# A minibinder against a Streptomyces immunity protein 30 domain

The surface covered by this binder was a mostly helical face of an Immunity protein 30 domain-containing protein from an unclassified Streptomyces, where aromatic and aliphatic side chains lay among acidic and small polar ones. All structures and binding outcomes here were computed predictions, and none was measured.

Target sequence: MDAITAECVVAEFMRQVPGARDVLDDIRERDPGLGDDWERGNAPDLLEFFLSAFSGPVLLPLLQDESATPDDLEPCFRYLEGLCLNEETYFRSSVEFGILEQFLESREMVLRAYARSLPKTRERVTGMLSQYPDTYAGIRGDLDSVDGV

Starting binder, 66 residues: EEFFRARRGVREERREPYKELERVYFERRREVREFGEDNDIDPEEVEELLDEIDEAFEEELREIRQ

Computed backbone of the complex, before any changes:
Amino acid sequence: MDAITAECVVAEFMRQVPGARDVLDDIRERDPGLGDDWERGNAPDLLEFFLSAFSGPVLLPLLQDESATPDDLEPCFRYLEGLCLNEETYFRSSVEFGILEQFLESREMVLRAYARSLPKTRERVTGMLSQYPDTYAGIRGDLDSVDGV
Amino acid sequence: EEFFRARRGVREERREPYKELERVYFERRREVREFGEDNDIDPEEVEELLDEIDEAFEEELREIRQ
């Protein structure tokens, strides 16, 4: 799996994530200039793109949806893995704040996201959590159990 | 639990500081690139200046995360 670049981030979103077209259509209705730029594959403001198009309207709702299956989540986590492979400073921080930090909505969300995550994403989530040593220690047993699967 | 509820509030408060840091970061990188082109600076020296800007960005991020 190749790292997703800033130039490809929107195109890969549309290719990999079900419902991406519907989300971009909604954005274009509310902000036509912005949505058109993103649909043309222009490099967006990464933090705003992740919050407004991916984590907010797609990923977090699926993680909170009790009826969503692992297969429903799998395309999102494939896309996220490609994002996490990009180590460029700005891109890395935009993924962390725009997507990974959003999992801290709840303990349950972090664990569900970790369970669906591919290897690089799991590494990034663990790295994020390790910055909070007491919390990490309290959740580590559950994370280790997921790794055994 | 208390961490996750507290963290939720902090995440929203961090959005504006992060956006300001991002704006400054790109402005500084743009200025360095323009200076290098305008003065025919060695590309390797320009890259070193950009690396310093990246390091400053990461330092400021650590402060925001606190």

The starting binder could not be placed on the target with confidence. Each variant was built on the current lead, meaning the best design up to that point, and compared with it.

## The middle of the binder's first helix

Predicted affinity after F to L at position 26 turned out higher, and this variant became the current lead. Binder L26, in the first helix, rested against target D45 and Y90. With no reliable earlier pose there were no old contacts to compare, but the smaller, non-aromatic side chain may have fitted this spot more easily.

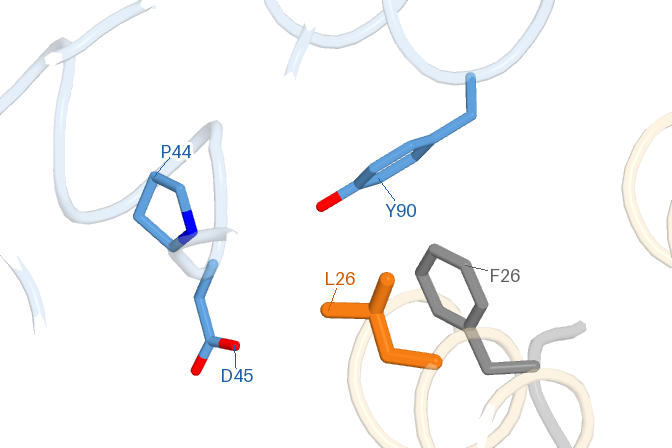
F to L at position 26 near target P44, D45 and Y90, with the old side chain in gray, the new one in orange and target residues in blue. In every panel, a dashed line is a polar contact in that particular model; the discussion ignores those that don't recur across predictions.

With Y to F at position 25, modelled binding was likely worse than the current lead's, so the tyrosine stayed. Either ring lay against target Y90, and losing the hydroxyl removed no direct contact. Elsewhere, binder E22 traded its hydrogen bond to the target L46 backbone for one to S94, and binder R11 lost its bond to the target E101 backbone. Any cost was probably indirect.

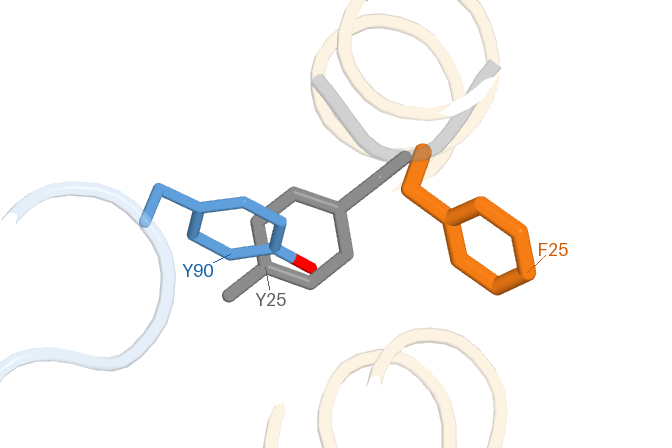
Y to F at position 25 beside target Y90, with the old binder laid onto the new pose.

Modelling R to L at position 14 suggested essentially unchanged binding, and the substitution was not kept. The arginine had formed a salt bridge with target E101, whereas leucine leaned on target F97. A nonpolar contact, along with rearranged hydrogen bonds elsewhere, may have offset the lost charge pair.

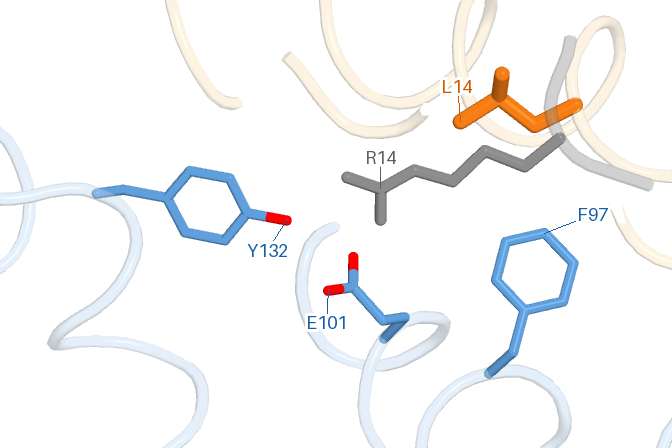
R to L at position 14 near target F97, E101 and Y132.

R to Y at position 14 amounted to a predicted downgrade, leaving the lead as it was. Tyrosine also gave up the salt bridge to target E101, but only grazed F97. The rigid ring seemed to offer little in exchange for what arginine had provided.

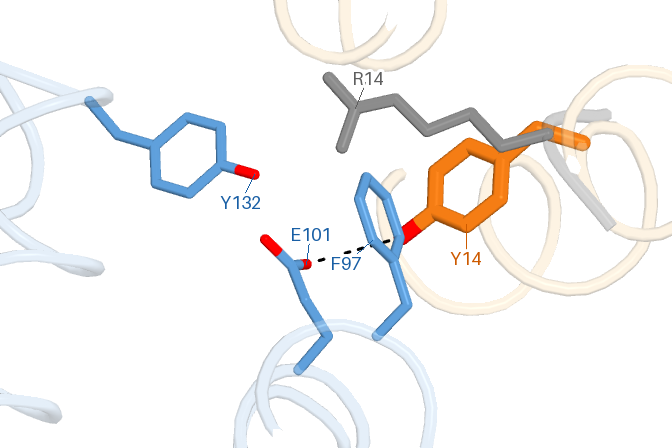
R to Y at position 14 near target F97, E101 and Y132.

## From the binder's N-terminus to the target's Y90 patch

The pair F to V at position 3 and R to L at position 15 was worth a look, because it improved predicted binding, and both were carried forward. Binder F3 had touched target L104, Y132 and T135, while the smaller valine kept only T135. Position 15 moved from target L51 to L47, now pairing leucine with leucine. Binder F4 also reached target I139, although binder R7 lost its salt bridge to E101. Better nonpolar matching was a plausible reason, but neither substitution was tested alone.

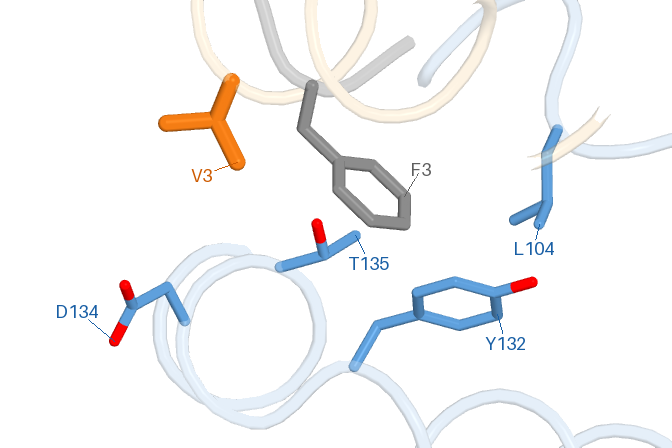
F to V at position 3 near target L104, Y132, D134 and T135.

Three binder substitutions, E to S at position 1, K to R at position 19 and Y to F at position 25, together strengthened predicted binding and formed the next lead. Serine, on the binder's flexible tip, removed a negative charge that had sat close to target E108. R19 kept lysine's contact with target L47 and added a salt bridge to E48, while F25 stayed on Y90. Since F25 alone had fared worse in an earlier lead, the two electrostatic improvements were the likelier explanation, though neither was isolated.

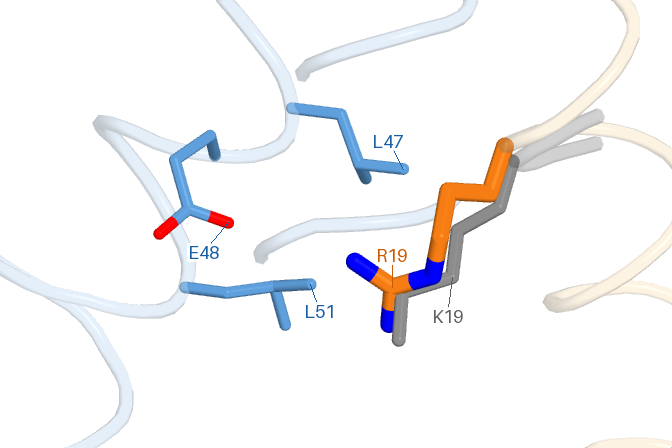
K to R at position 19 near target L47, E48 and L51.

Computed affinity following V to L at position 10 came out about the same, and valine was retained. It had touched target Y132, whereas leucine found no lasting partner. That contact apparently contributed little.

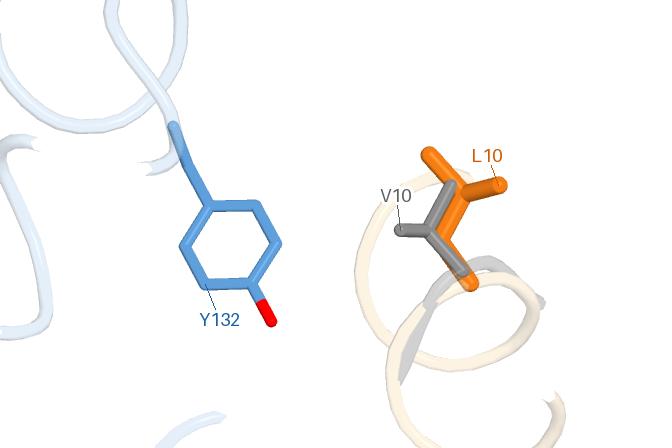
V to L at position 10 near target Y132.

For L to F at position 26, predicted binding was far worse than the current lead's, so leucine remained. The restored phenylalanine left target D45 and Y90 for P44. Binder E22 also lost its hydrogen bond to the target L46 backbone and ended up near the like-charged D45. This agreed with the first variant and suggested that the bulky ring disturbed the neighbouring polar contacts.

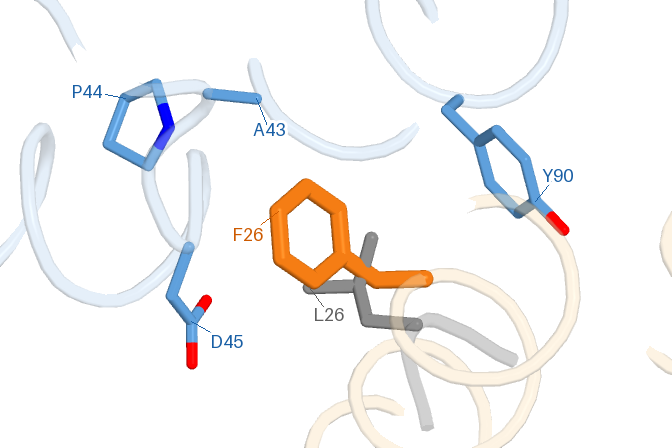
L to F at position 26 near target A43, P44, D45 and Y90.

Modelling V to S at position 3, R to K at position 7 and E to K at position 63 pointed to poorer binding, and none was adopted. Serine hardly reached target T135, which valine had packed against. Lysine at 7 kept arginine's contacts with target Y132 and T135, and position 63, in the binder's second helix, had no stable partner either way. The thinner packing at position 3 was the visible loss, though not a proven cause.

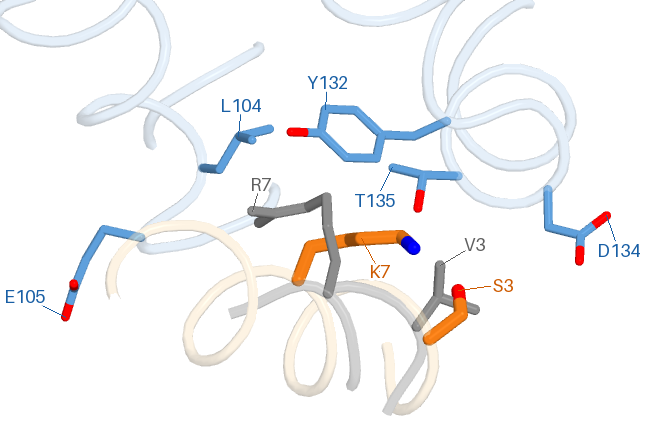
R to K at position 7 and V to S at position 3 near target L104, E105, Y132, D134 and T135.

Taken together, R to M at position 7, R to E at position 8 and F to L at position 25 were a step down in predicted binding and were discarded. Binder M7 still lay against target Y132 and T135, and L25 against Y90. Binder E8, however, lost arginine's hydrogen bond to the target E105 backbone. Removing two positive charges and adding a negative one probably suited this acidic region poorly.

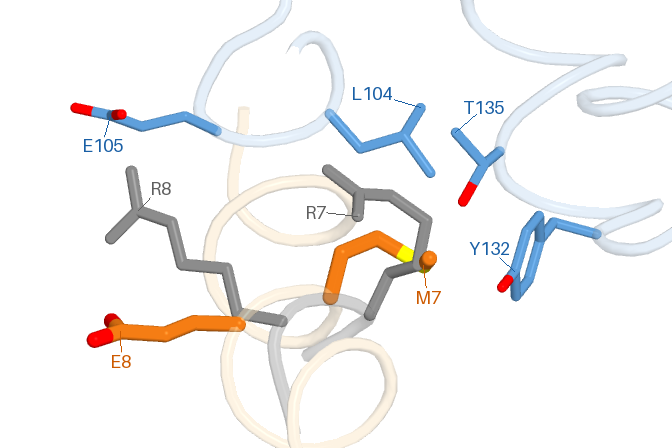
R to M at position 7 and R to E at position 8 near target L104, E105, Y132 and T135.

## The target's L47, S94 and F97 region and its surroundings

R to P at position 7 with Y to K at position 18 deserved a look, since it sharply impaired predicted binding, and the lead stood. Binder Y18 had nestled among target L47, S93, S94 and F97, hydrogen bonding to the Y90 and S94 backbones and to the S94 side chain. Lysine bonded to S93 and S94 but lost L47 and the backbone bonds. Proline kept position 7's contacts and added target L104, yet it may have strained the helix. Either substitution could have been responsible.

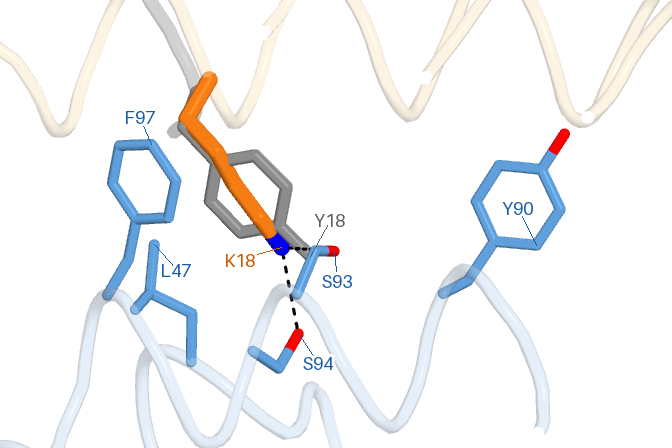
Y to K at position 18 near target L47, Y90, S93, S94 and F97.

A single binder substitution, E to I at position 22, greatly weakened predicted binding and was rejected. The glutamate had packed against target D45, L47 and Y90 and hydrogen bonded to Y90 and to the backbones of L46 and L47. Isoleucine kept only the packing on Y90. A carboxylate can accept hydrogen bonds from exposed backbone amides, which probably explained why an acidic residue suited this part of an acidic target.

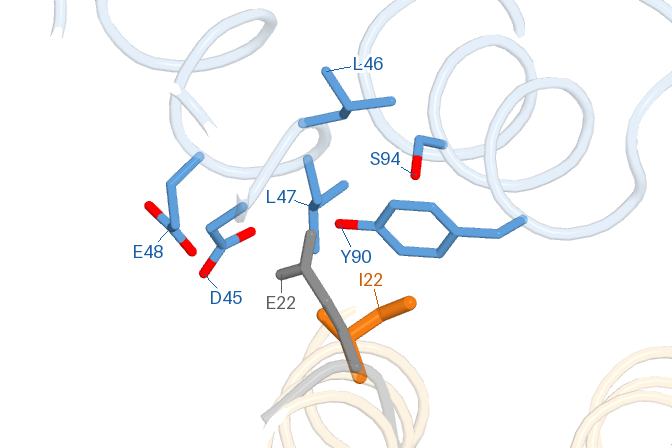
E to I at position 22 near target D45, L46, L47, E48, Y90 and S94.

Expected affinity after R to V at position 7, R to V at position 14 and E to Y at position 58 was lower, so none was kept. Binder V7 touched target L104 instead of Y132 and T135. V14 lost all of arginine's contacts, with target F97, E101, Q131 and Y132. In the second helix, Y58 reached target S93 and F97, where glutamate had only brushed T89. The pose shifted and binder Y18 lost its bond to the target S94 backbone, so the new aromatic packing apparently did not cover the losses.

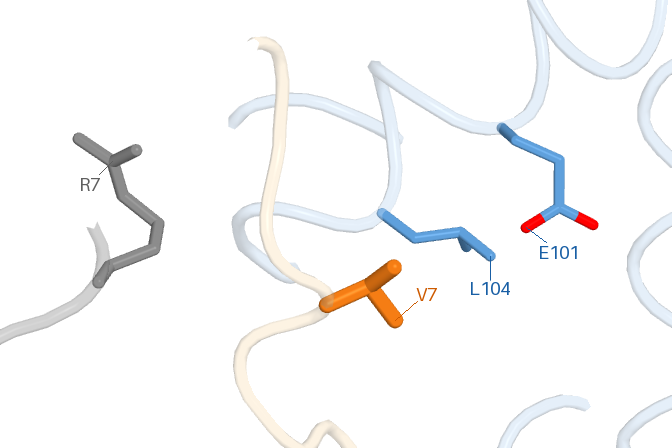
R to V at position 7 near target E101 and L104, with the old binder laid onto the new pose.

With Y to F at position 18, modelled binding fell far below the current lead's, and tyrosine was retained. The ring still touched target L47, S93, S94 and F97, but the hydrogen bonds to Y90 and S94 disappeared. Binder E22 also lost its bond to the target L46 backbone. Because only a hydroxyl had been removed, this was strong evidence that the site needed hydrogen bonding as well as an aromatic ring.

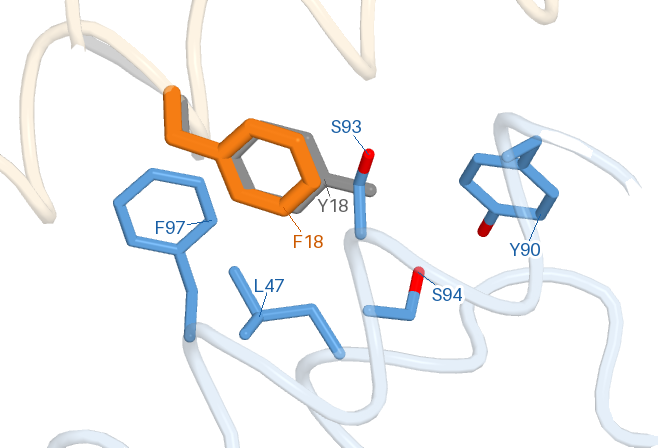
Y to F at position 18 near target L47, Y90, S93, S94 and F97.

## Along the first helix to the target's L104 patch

Modelling F to I at position 4, I to L at position 64 and R to P at position 65 indicated much poorer binding, and the set was dropped. Binder F4 had spanned target L104, S106, R107, V110, T135 and I139, but isoleucine no longer reached V110 or I139. Position 64 stayed on target F97. Proline at 65 removed a salt bridge to target E96 and may have disrupted the end of the second helix. The shares of these losses could not be separated.

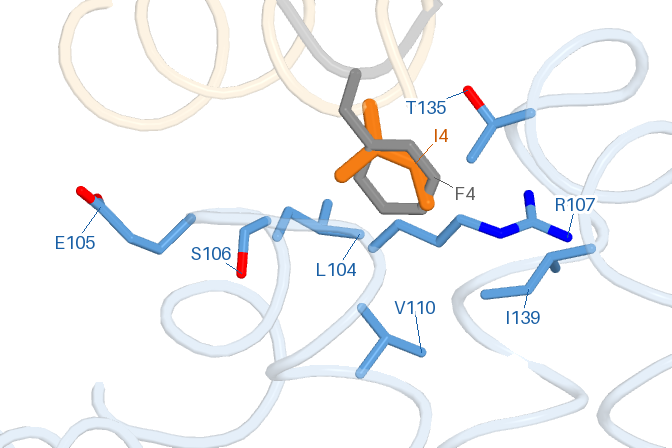
F to I at position 4 near target L104, E105, S106, R107, V110, T135 and I139.

P to A at position 17 counted as a predicted upgrade and became the current lead. Neither residue made lasting contact with the target. Proline lacks the backbone amide hydrogen that a helix uses, so alanine probably allowed a more regular first helix. Contacts changed further along: binder R7 gained a salt bridge to target D134, and binder R11 packed against L104 and bonded to its backbone. Meanwhile, binder R11 and R14 lost their salt bridges to target E105 and E101, respectively.

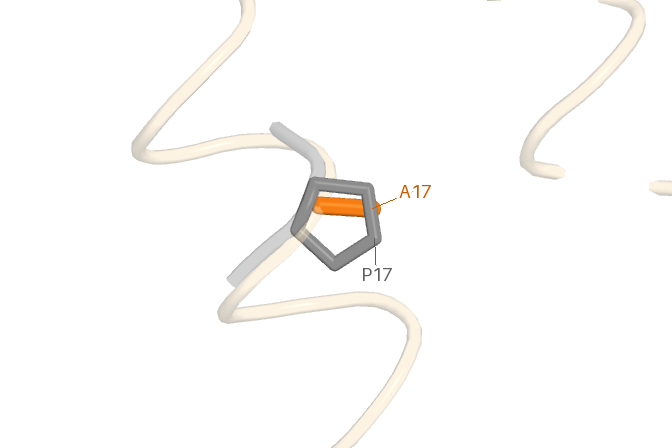
P to A at position 17, with no target residue close enough to be drawn.

R to M at position 14 merited a look, as it reduced predicted binding, and arginine stayed. In this lead, R14 packed against target Y132 and hydrogen bonded to it. Methionine lay against F97 and E101 instead, and binder R7 lost its salt bridge to target D134. Leucine had been tolerated in an earlier lead, so the cost may have depended on the surrounding contacts more than on a strict need for charge.

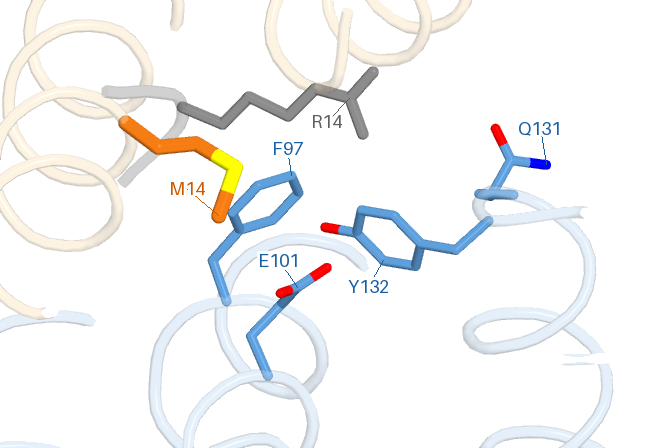
R to M at position 14 near target F97, E101, Q131 and Y132.

In the binder, V to W at position 3, F to Y at position 4 and F to M at position 25 jointly weakened predicted binding and were not carried forward. W3 took over most of F4's patch, touching target L104, S106, R107, V110 and T135, while Y4 was left with only E105. M25 remained on target Y90. The two large rings may have competed for one site, leaving target I139 uncovered.

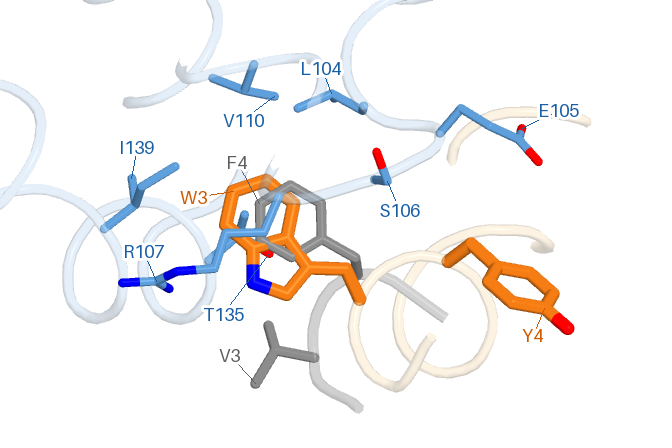
F to Y at position 4 and V to W at position 3 near target L104, E105, S106, R107, V110, T135 and I139.

Predicted affinity following F to D at position 4, L to F at position 15 and L to H at position 26 was far lower, and the lead was unchanged. Aspartate lost the whole patch that F4 had covered, and binder V3 came away from target D134 and T135. F15 kept target F97 but swapped L47 for L51, while H26 kept D45 but swapped Y90 for P44. A small charged residue facing a largely nonpolar patch was the most obvious mismatch, though it was not tested alone.

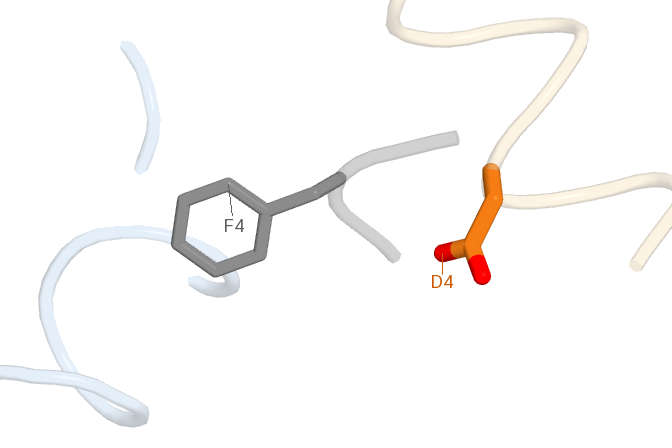
F to D at position 4, with the old binder laid onto the new pose and no target residue close enough to be drawn.

## The whole interface

The best design overall was the lead that gained alanine at position 17. It also carried S1, V3, L15, R19, F25 and L26. Its predicted binding was far better than the start's, and its modelled interface was confident.

Final binder: SEVFRARRGVREERLEAYRELERVFLERRREVREFGEDNDIDPEEVEELLDEIDEAFEEELREIRQ

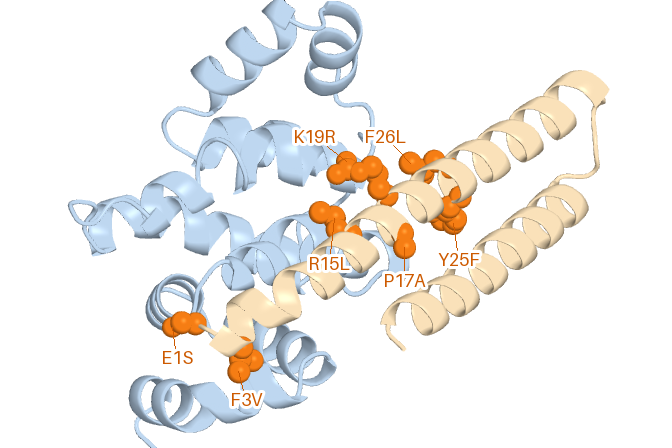
The whole final complex, with the target in pale blue, the binder in pale orange and side chains that differ from the start as orange spheres.

The predictions favored a binder whose first helix carried most of the interface. The clearest preferences were at three binder positions: tyrosine at 18, with its hydroxyl bonding to target Y90 and S94; glutamate at 22, facing the target L46 and L47 backbones; and leucine rather than phenylalanine at 26, against target D45 and Y90.

Evidence from combined substitutions also favored phenylalanine at 4 across the target's L104, V110 and I139 patch, a small nonpolar neighbour at 3, and leucine at 15 against target L47 and F97. Arginines at 7, 8, 11 and 14 suited the region around target L104, E105, Y132 and D134, although their partners varied between models. From the second helix, binder F57 and L61 packed against the target's T89 to F97 stretch, and binder R65 paired with target E96.

The models argued against losing the polar groups at binder positions 18 and 22, crowding or shrinking the ring at 4, and leaving proline inside the first helix. Less certainly, they also disfavored acidic residues at binder positions 1 and 8, near the target's own glutamates.